The target is an unannotated bacterial protein, or possibly one domain of it.

Target sequence: MIIAFFAQRTRLRTEWPDLTAAAHPDGAIWVAWPKHSGAERGDITEDVLRADLLKTGWVDNKLIAIDETWNALRFAQRKDQRHPRKR

Starting nanobody, numbered sequentially along the chain: QVQLVESGGGLVQAGGSLRLSCAASGRIPSTYFMAWFRQAPGKEREFVAAVGPGSYTVYADSVKGRFTISRDNAKNTVFLQMNSLKPEDTAVYYCAAARLLVIDGPPGGDYYWGQGTQVTVSS

Modelled complex:
């Protein structure tokens, strides 16, 4: 599991390949960003994270508020596998 | 340019407690994590606990409920309170500062490491 804090979209895009290379295939990456209404606000939103990261094969599956300043979204690697639908 | 110095290790009986300290010299950027890792003989170095920006903390499953990480930013110091110690907690404990926290694999990115402090838990 990897955890990193980002305020700038350009930093997220630049560092994301390094995060994915360090993660286990079954592991998770937590991306934290400043709340929209907070004083530390940058240019990252929940929608920006999805727009930038879903196309890399990672899917968000959990959202938390860390504190009054930071949110975090958990990403896991998408498996393009058909699950058996029988049973 | 950052140096990390651990202290507080030692020998303790199972069920006992220890408090580790890590003092940082130099400036650690505010977006960095402070963390504890450990390495037992013949094993890979493994994540124990971290504290990040804001109030973020995270623990390895094996130590949840027994270990507590805390930070004193005024003193540039991080602590690990270790309670209910078990023989399997025996290891060299390393303080680390990192931009990216990697829990279940090799540390990635730029890490600053301390020299380590030995913790030995006897039966």
């Amino acid at each position: 599991m990897i955890i990193a804090f980002f305020a700038q979209r350009t930093r997220l895009r630049t560092e994301w390949p390094d995060l994915t290379a360090a993660a286990h295939p079954d592991g998770a990456i937590w991306v934290a960003w400043p709340k929209h209404s907070g004083a530390e606000r940058g240019d990252i939103t929940e929608d920006v994270l999805r727009a930038d990261l879903l196309k890399t094969g990672w899917v968000d599956n959990k959202l938390i508020a860390i504190d009054e300043t930071w949110n975090a979204l958990r990403f896991a690697q998408r498996k393009d596998q058909r699950h058996p639908r029988k049973r | 340019q950052v140096q990390l110095v651990e202290s507080g290790g030692g020998l303790v009986q199972a069920g006992g407690s220890l408090r580790l300290s890590c003092a940082a010299s130099g400036r650690i950027p505010s977006t960095y994590f402070m963390a504890w890792f450990r390495q037992a003989p013949g094993k890979e170095r493994e994540f124990v606990a971290a504290v990040g920006p804001g109030s973020y903390t995270v623990y390895a499953d094996s130590v949840k409920g027994r270990f507590t990480i805390s930070r004193d930013n005024a003193k540039n110091t991080v602590f690990l309170q270790m309670n209910s110690l078990k023989p399997e907690d025996t290891a060299v404990y390393y303080c680390a500062a990192a931009r990216l926290l990697v829990i279940d694999g090799p540390p990635g990115g730029d890490y600053y490491w301390g020299q380590g402090t030995q913790v030995t838990v006897s039966s």

All structures and binding effects here are computed, not measured.

## Candidate 1

In the binder's CDR3, Leu100 rests on target Leu19, and Ile103 lies against target Met1, sharing a backbone hydrogen bond. Are leucine 100 to histidine and isoleucine 103 to methionine expected to increase affinity?

No; little change is expected, so the starting design remains the parent. Both keep their contacts, and His100 also reaches target Ala4, to no evident benefit.

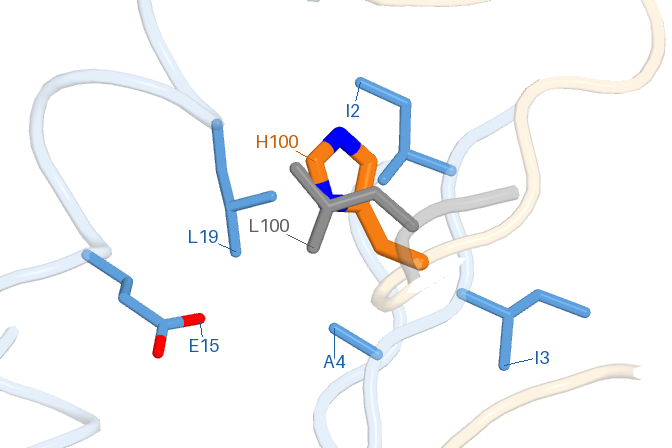
Leucine 100 to histidine near target Ala4 and Leu19, with the old side chain gray, the new orange and target residues blue. The close-ups each come from a single predicted structure, whose polar contacts are dashed; the text goes by what most predictions agree on, which may be fewer bonds.

## Candidate 2

Pro53 in CDR2 sits against target Phe5. Is the proline 53 to tyrosine variant predicted to bind more strongly or weakly than the parent?

More weakly. Its pose is uncertain, but the large ring may not fit here.

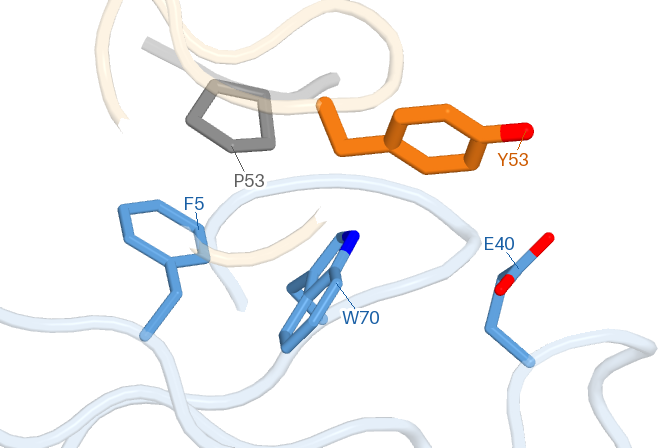
Proline 53 to tyrosine near target Phe5 and Trp70.

## Candidate 3

Phe33 in CDR1 covers target Ile3 and Phe5, while Gly54 in CDR2 grazes target Asp67. Would phenylalanine 33 to arginine with glycine 54 to aspartate be expected to raise or lower binding?

Lower it, most likely. No reliable pose emerges. Either charge could be responsible, one facing hydrophobic residues and the other an acid.

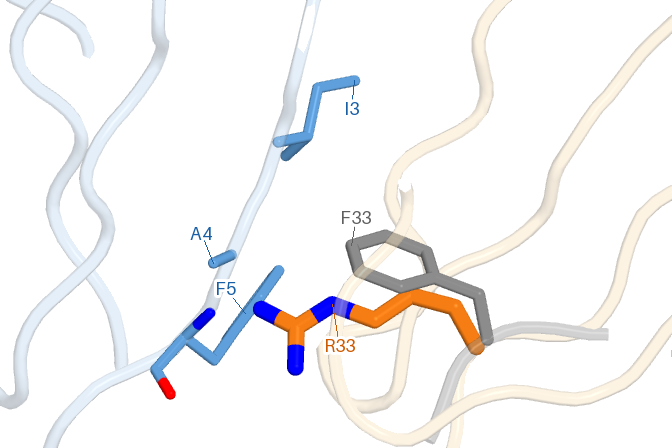
Phenylalanine 33 to arginine, overlaid on the parent's pose, near target Ile3 and Phe5.

## Candidate 4

Leu101 in CDR3 meets target Ile3 through its side chain and a backbone hydrogen bond. Is there any predicted penalty from leucine 101 to valine?

None, and no bonus either. The pose is unresolved, though valine could plausibly keep the backbone bond.

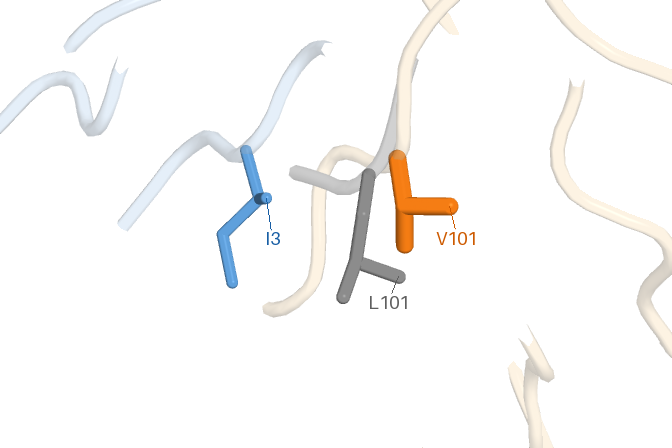
Leucine 101 to valine beside target Ile3.

## Candidate 5

The backbone of Ser55 in CDR2 hydrogen-bonds to target Asp67. Would skipping serine 55 to alanine mean missing a better binder?

No, predicted binding is about the same. Ala55 makes no lasting target contact, suggesting that the bond adds little.

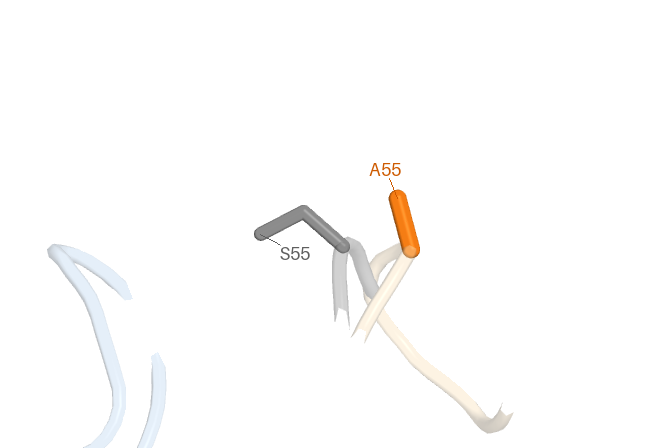
Serine 55 to alanine, with the parent overlaid on the new pose.

## Candidate 6

Next to Ser55, Tyr56 lies on target Ile3, Phe5 and Ile66. Arg99 in CDR3 bonds to target Phe5's backbone and forms a salt bridge with target Glu15, close to target Arg11. Are serine 55 to glycine, tyrosine 56 to phenylalanine and arginine 99 to alanine expected to increase affinity?

No; a decrease is expected, with no dependable pose. Losing the salt bridge is a plausible cause, but is not tested alone.

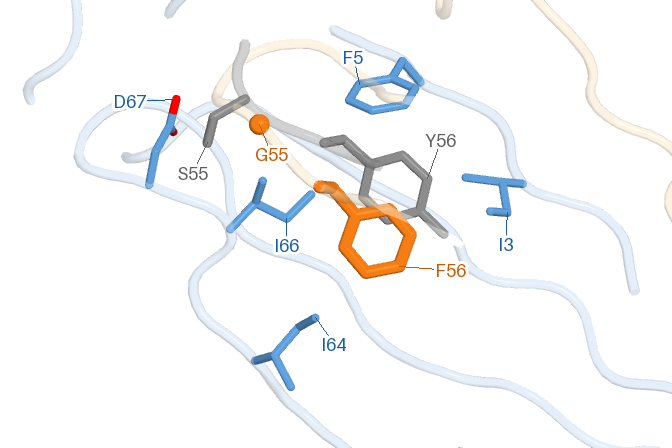
Tyrosine 56 to phenylalanine and serine 55 to glycine near target Ile3, Phe5, Ile66 and Asp67.

## Candidate 7

Leu101 still lies along target Ile3. Is the leucine 101 to asparagine variant a stronger or weaker predicted binder?

Neither; it is about level with the parent. The pose is uncertain, but tolerance of both valine and asparagine suggests that this side chain matters little.

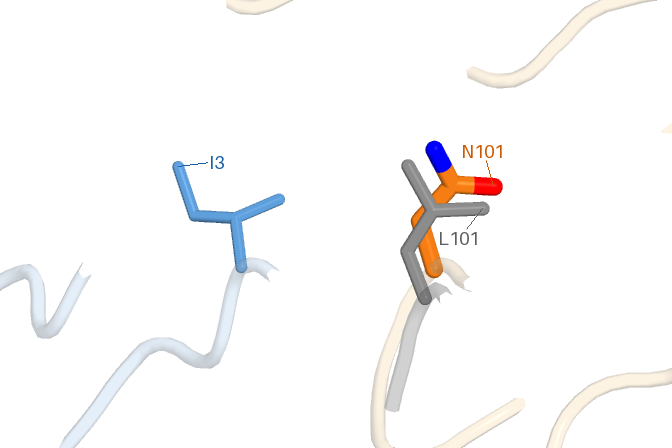
Leucine 101 to asparagine beside target Ile3.

## Candidate 8

Gly54 skims target Asp67, Arg99 pairs with target Glu15, and Ile103 touches target Met1. Would glycine 54 to arginine, arginine 99 to lysine and isoleucine 103 to valine together be expected to raise or lower binding?

Lower it, most likely. Lysine keeps the charge but may not reproduce arginine's hydrogen bonds. With three substitutions and no trustworthy pose, the cause stays open.

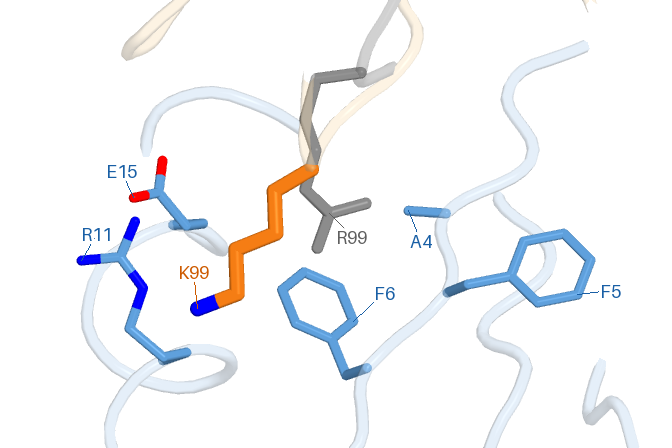
Arginine 99 to lysine near target Phe5, Arg11 and Glu15.

## Candidate 9

Ser55 bonds to target Asp67, and Tyr56 covers target Ile3, Phe5 and Ile66. Is a penalty predicted for serine 55 to proline with tyrosine 56 to glutamine?

Yes, a penalty. The pose is unclear; proline may strain the loop, or polar glutamine may suit the hydrophobic surface poorly.

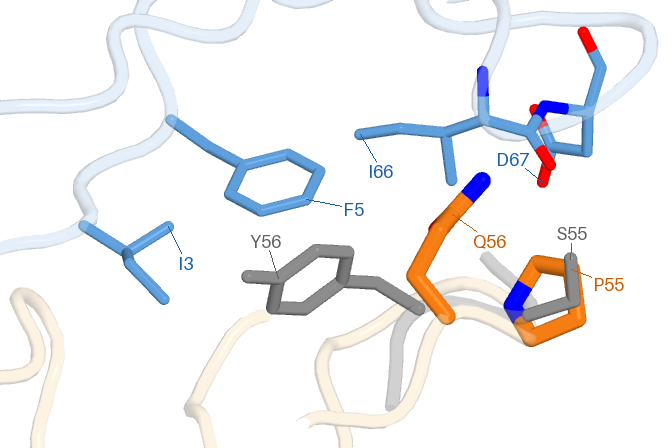
Tyrosine 56 to glutamine and serine 55 to proline, overlaid on the parent's pose, near target Ile3, Phe5 and Asp67.

## Candidate 10

Pro53 touches target Phe5, and Ile103 target Met1. Would passing over proline 53 to threonine with isoleucine 103 to threonine mean missing a better binder?

No, it is predicted to bind about as well. The pair seems tolerated, although its contacts cannot be placed reliably.

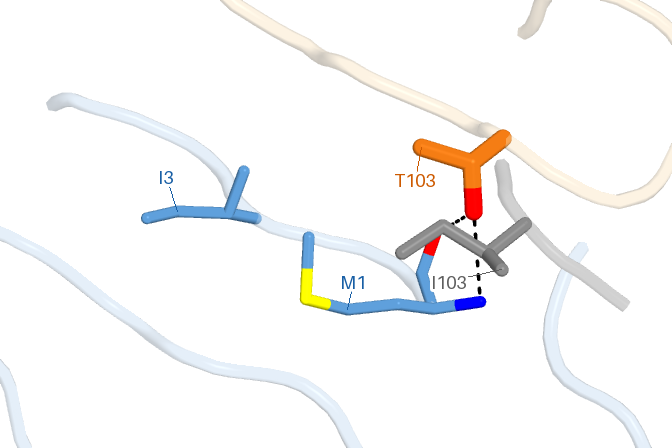
Isoleucine 103 to threonine near target Met1 and Ile3.

## Candidate 11

Pro53 has only target Phe5 as a partner. Is proline 53 to alanine expected to increase affinity?

Yes, an increase is expected, and this becomes the parent. Ala53 touches target Trp70 as well as Phe5. A small residue without proline's ring may let the loop settle closer to both aromatics.

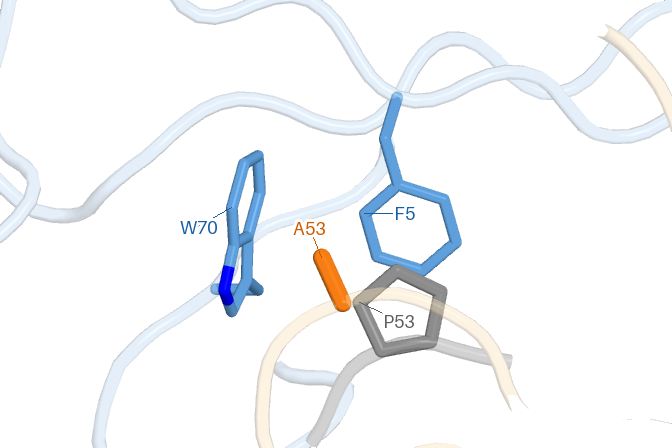
Proline 53 to alanine beside target Phe5 and Trp70.

## Candidate 12

Tyr56 contacts target Ile3, Phe5 and Ile66, and Ile103 lies on target Met1. Do tyrosine 56 to phenylalanine and isoleucine 103 to leucine make a stronger or weaker predicted binder?

Stronger, and both carry forward. Phe56 retains Ile3 and Phe5 but leaves Ile66, while Leu103 keeps only the backbone bond. Shedding a hydroxyl may suit the hydrophobic patch, but the contacts do not explain the gain.

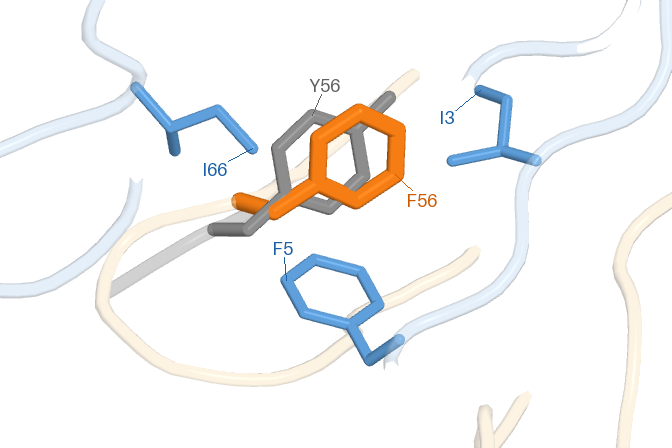
Tyrosine 56 to phenylalanine near target Ile3, Phe5 and Ile66.

## Candidate 13

Leu103 holds target Met1 through the backbone. Would leucine 103 to isoleucine be expected to raise or lower binding?

Lower it, most likely. The bond survives, but the binder's Asp104 no longer rests on Met1. Leucine thus appears to help in this parent, perhaps by positioning the loop.

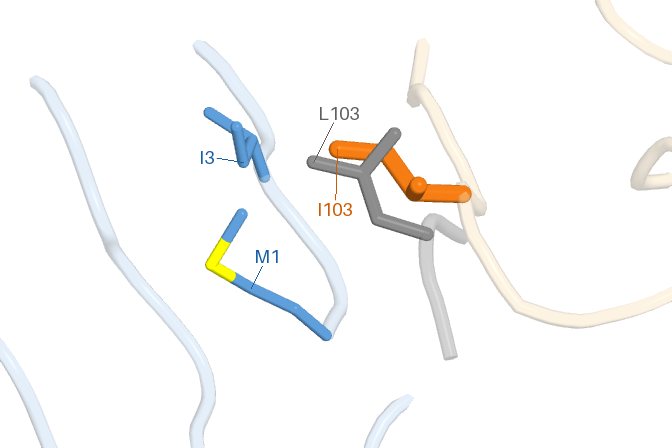
Leucine 103 to isoleucine near target Met1 and Ile3.

## Candidate 14

Phe56 lies across target Ile3 and Phe5. Is there any predicted penalty from phenylalanine 56 to tryptophan?

Yes, a large one. Trp56 trades Phe5 for target Ile66, and the binder's Asp104 stops resting on target Met1 and engages target His24. The bigger ring probably shifts the whole fit.

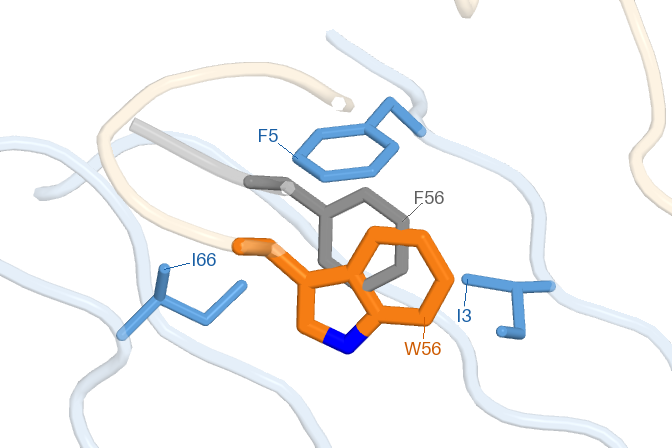
Phenylalanine 56 to tryptophan near target Ile3, Phe5 and Ile66.

## Candidate 15

Ala53 meets target Phe5 and Trp70, while Asp104 in CDR3 leans on target Met1 and bonds to its backbone. Would dropping alanine 53 to threonine with aspartate 104 to tyrosine mean missing a better binder?

No; predicted binding falls sharply. Added bulk at either site could be responsible, but there is no reliable pose to consult.

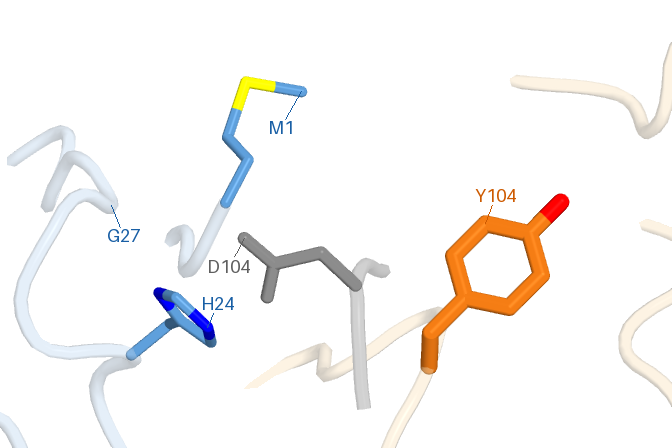
Aspartate 104 to tyrosine, overlaid on the parent's pose, near target Met1 and His24.

## Candidate 16

In this parent, Leu100 touches target Ile2 and Leu19. Is leucine 100 to tyrosine expected to increase affinity?

Yes, an increase is expected, and Tyr100 is kept. It adds target Ala4 and Ala22, spanning strand and helix. Its longer ring probably fills this hydrophobic space better than leucine or histidine.

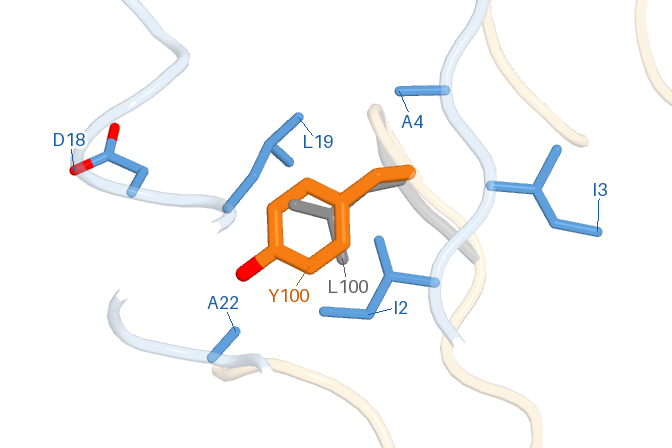
Leucine 100 to tyrosine among target Ile2, Ala4, Leu19 and Ala22.

## Candidate 17

Phe33 sits on target Ile3 and Phe5. Is the phenylalanine 33 to tyrosine variant a stronger or weaker predicted binder?

Much weaker. Tyr33 keeps both contacts and even bonds to Ile3's backbone, while the binder's Asp104 stops resting on target Met1. Burying the hydroxyl may cost more than the new bond repays.

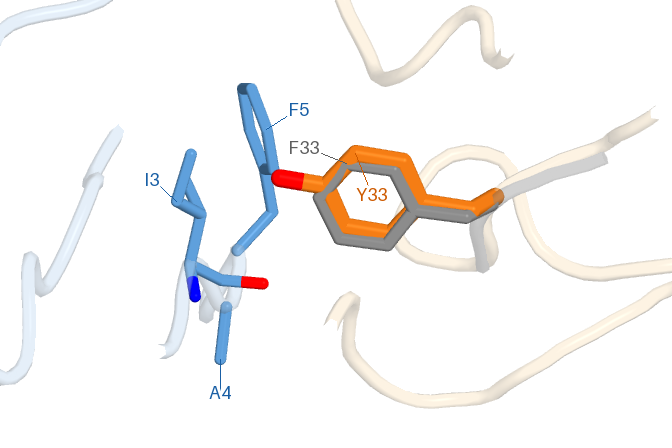
Phenylalanine 33 to tyrosine near target Ile3, Ala4 and Phe5.

## Candidate 18

Phe33 covers target Ile3 and Phe5, and Asp104 holds target Met1. Would phenylalanine 33 to alanine with aspartate 104 to alanine be expected to raise or lower binding?

Lower it, most likely. Ala33 loses steady contact, and Ala104 only brushes Met1. Either loss could account for the decline.

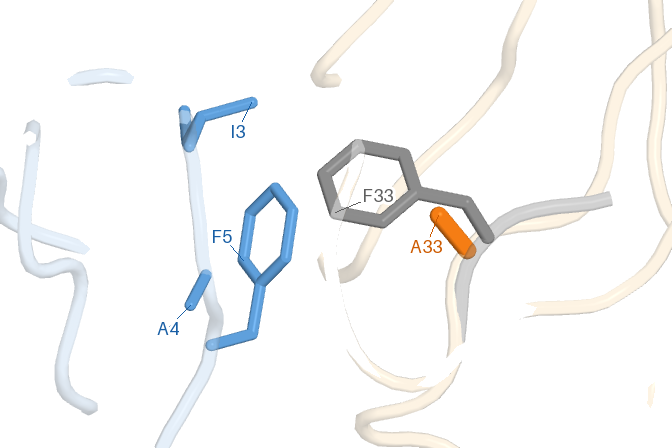
Phenylalanine 33 to alanine near target Ile3 and Phe5.

## Candidate 19

Val58 in CDR2 and Tyr111 in CDR3 have no steady target contacts, and Leu103 bonds to target Met1's backbone. Is a penalty predicted for valine 58 to aspartate, leucine 103 to isoleucine and tyrosine 111 to serine together?

None; a bonus is predicted, and all three are kept. Ile103 now rests on Met1 and Leu101 regains target Ile3, while Asp104 releases Met1. Asp58 and Ser111 stay clear of the target. Since Ile103 alone was unfavorable earlier, one or both may act indirectly.

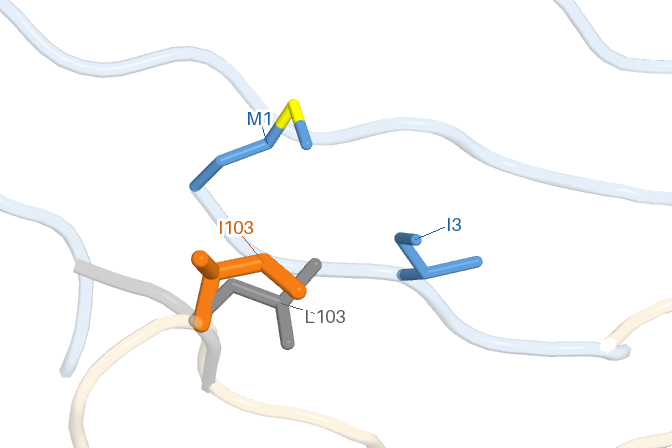
Leucine 103 to isoleucine beside target Met1 and Ile3.

## What the predictions favor

Candidate 19 is the best overall, with a confidently modelled interface and far better predicted binding than the start. It differs from the start by Ala53, Phe56, Asp58, Tyr100 and Ser111.

Final sequence: QVQLVESGGGLVQAGGSLRLSCAASGRIPSTYFMAWFRQAPGKEREFVAAVGAGSFTDYADSVKGRFTISRDNAKNTVFLQMNSLKPEDTAVYYCAAARYLVIDGPPGGDSYWGQGTQVTVSS

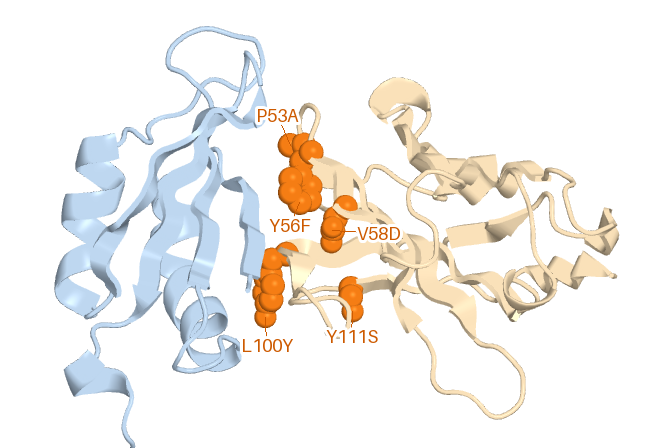
The final complex, with the target pale blue, the binder pale orange and side chains that differ from the start as orange spheres.

The predictions favor hydrophobic cover for the target's first strand: phenylalanines at binder positions 33 and 56 over target Ile3 and Phe5, and a small alanine at 53 against target Phe5 and Trp70. Tyrosine at 100 bridges that strand to target Leu19 and Ala22.

Binder positions 101 and 103 supply backbone bonds to target Ile3 and Met1. The first tolerates varied side chains, while the choice of leucine or isoleucine at the second depends on context. Arg99, paired with target Glu15, seems worth keeping, although it is never changed alone.

The predictions disfavor tyrosine at 33 or 53 and tryptophan at 56. Combinations that remove the ring at 33 or 56, or put a charge at 54, also fare worse.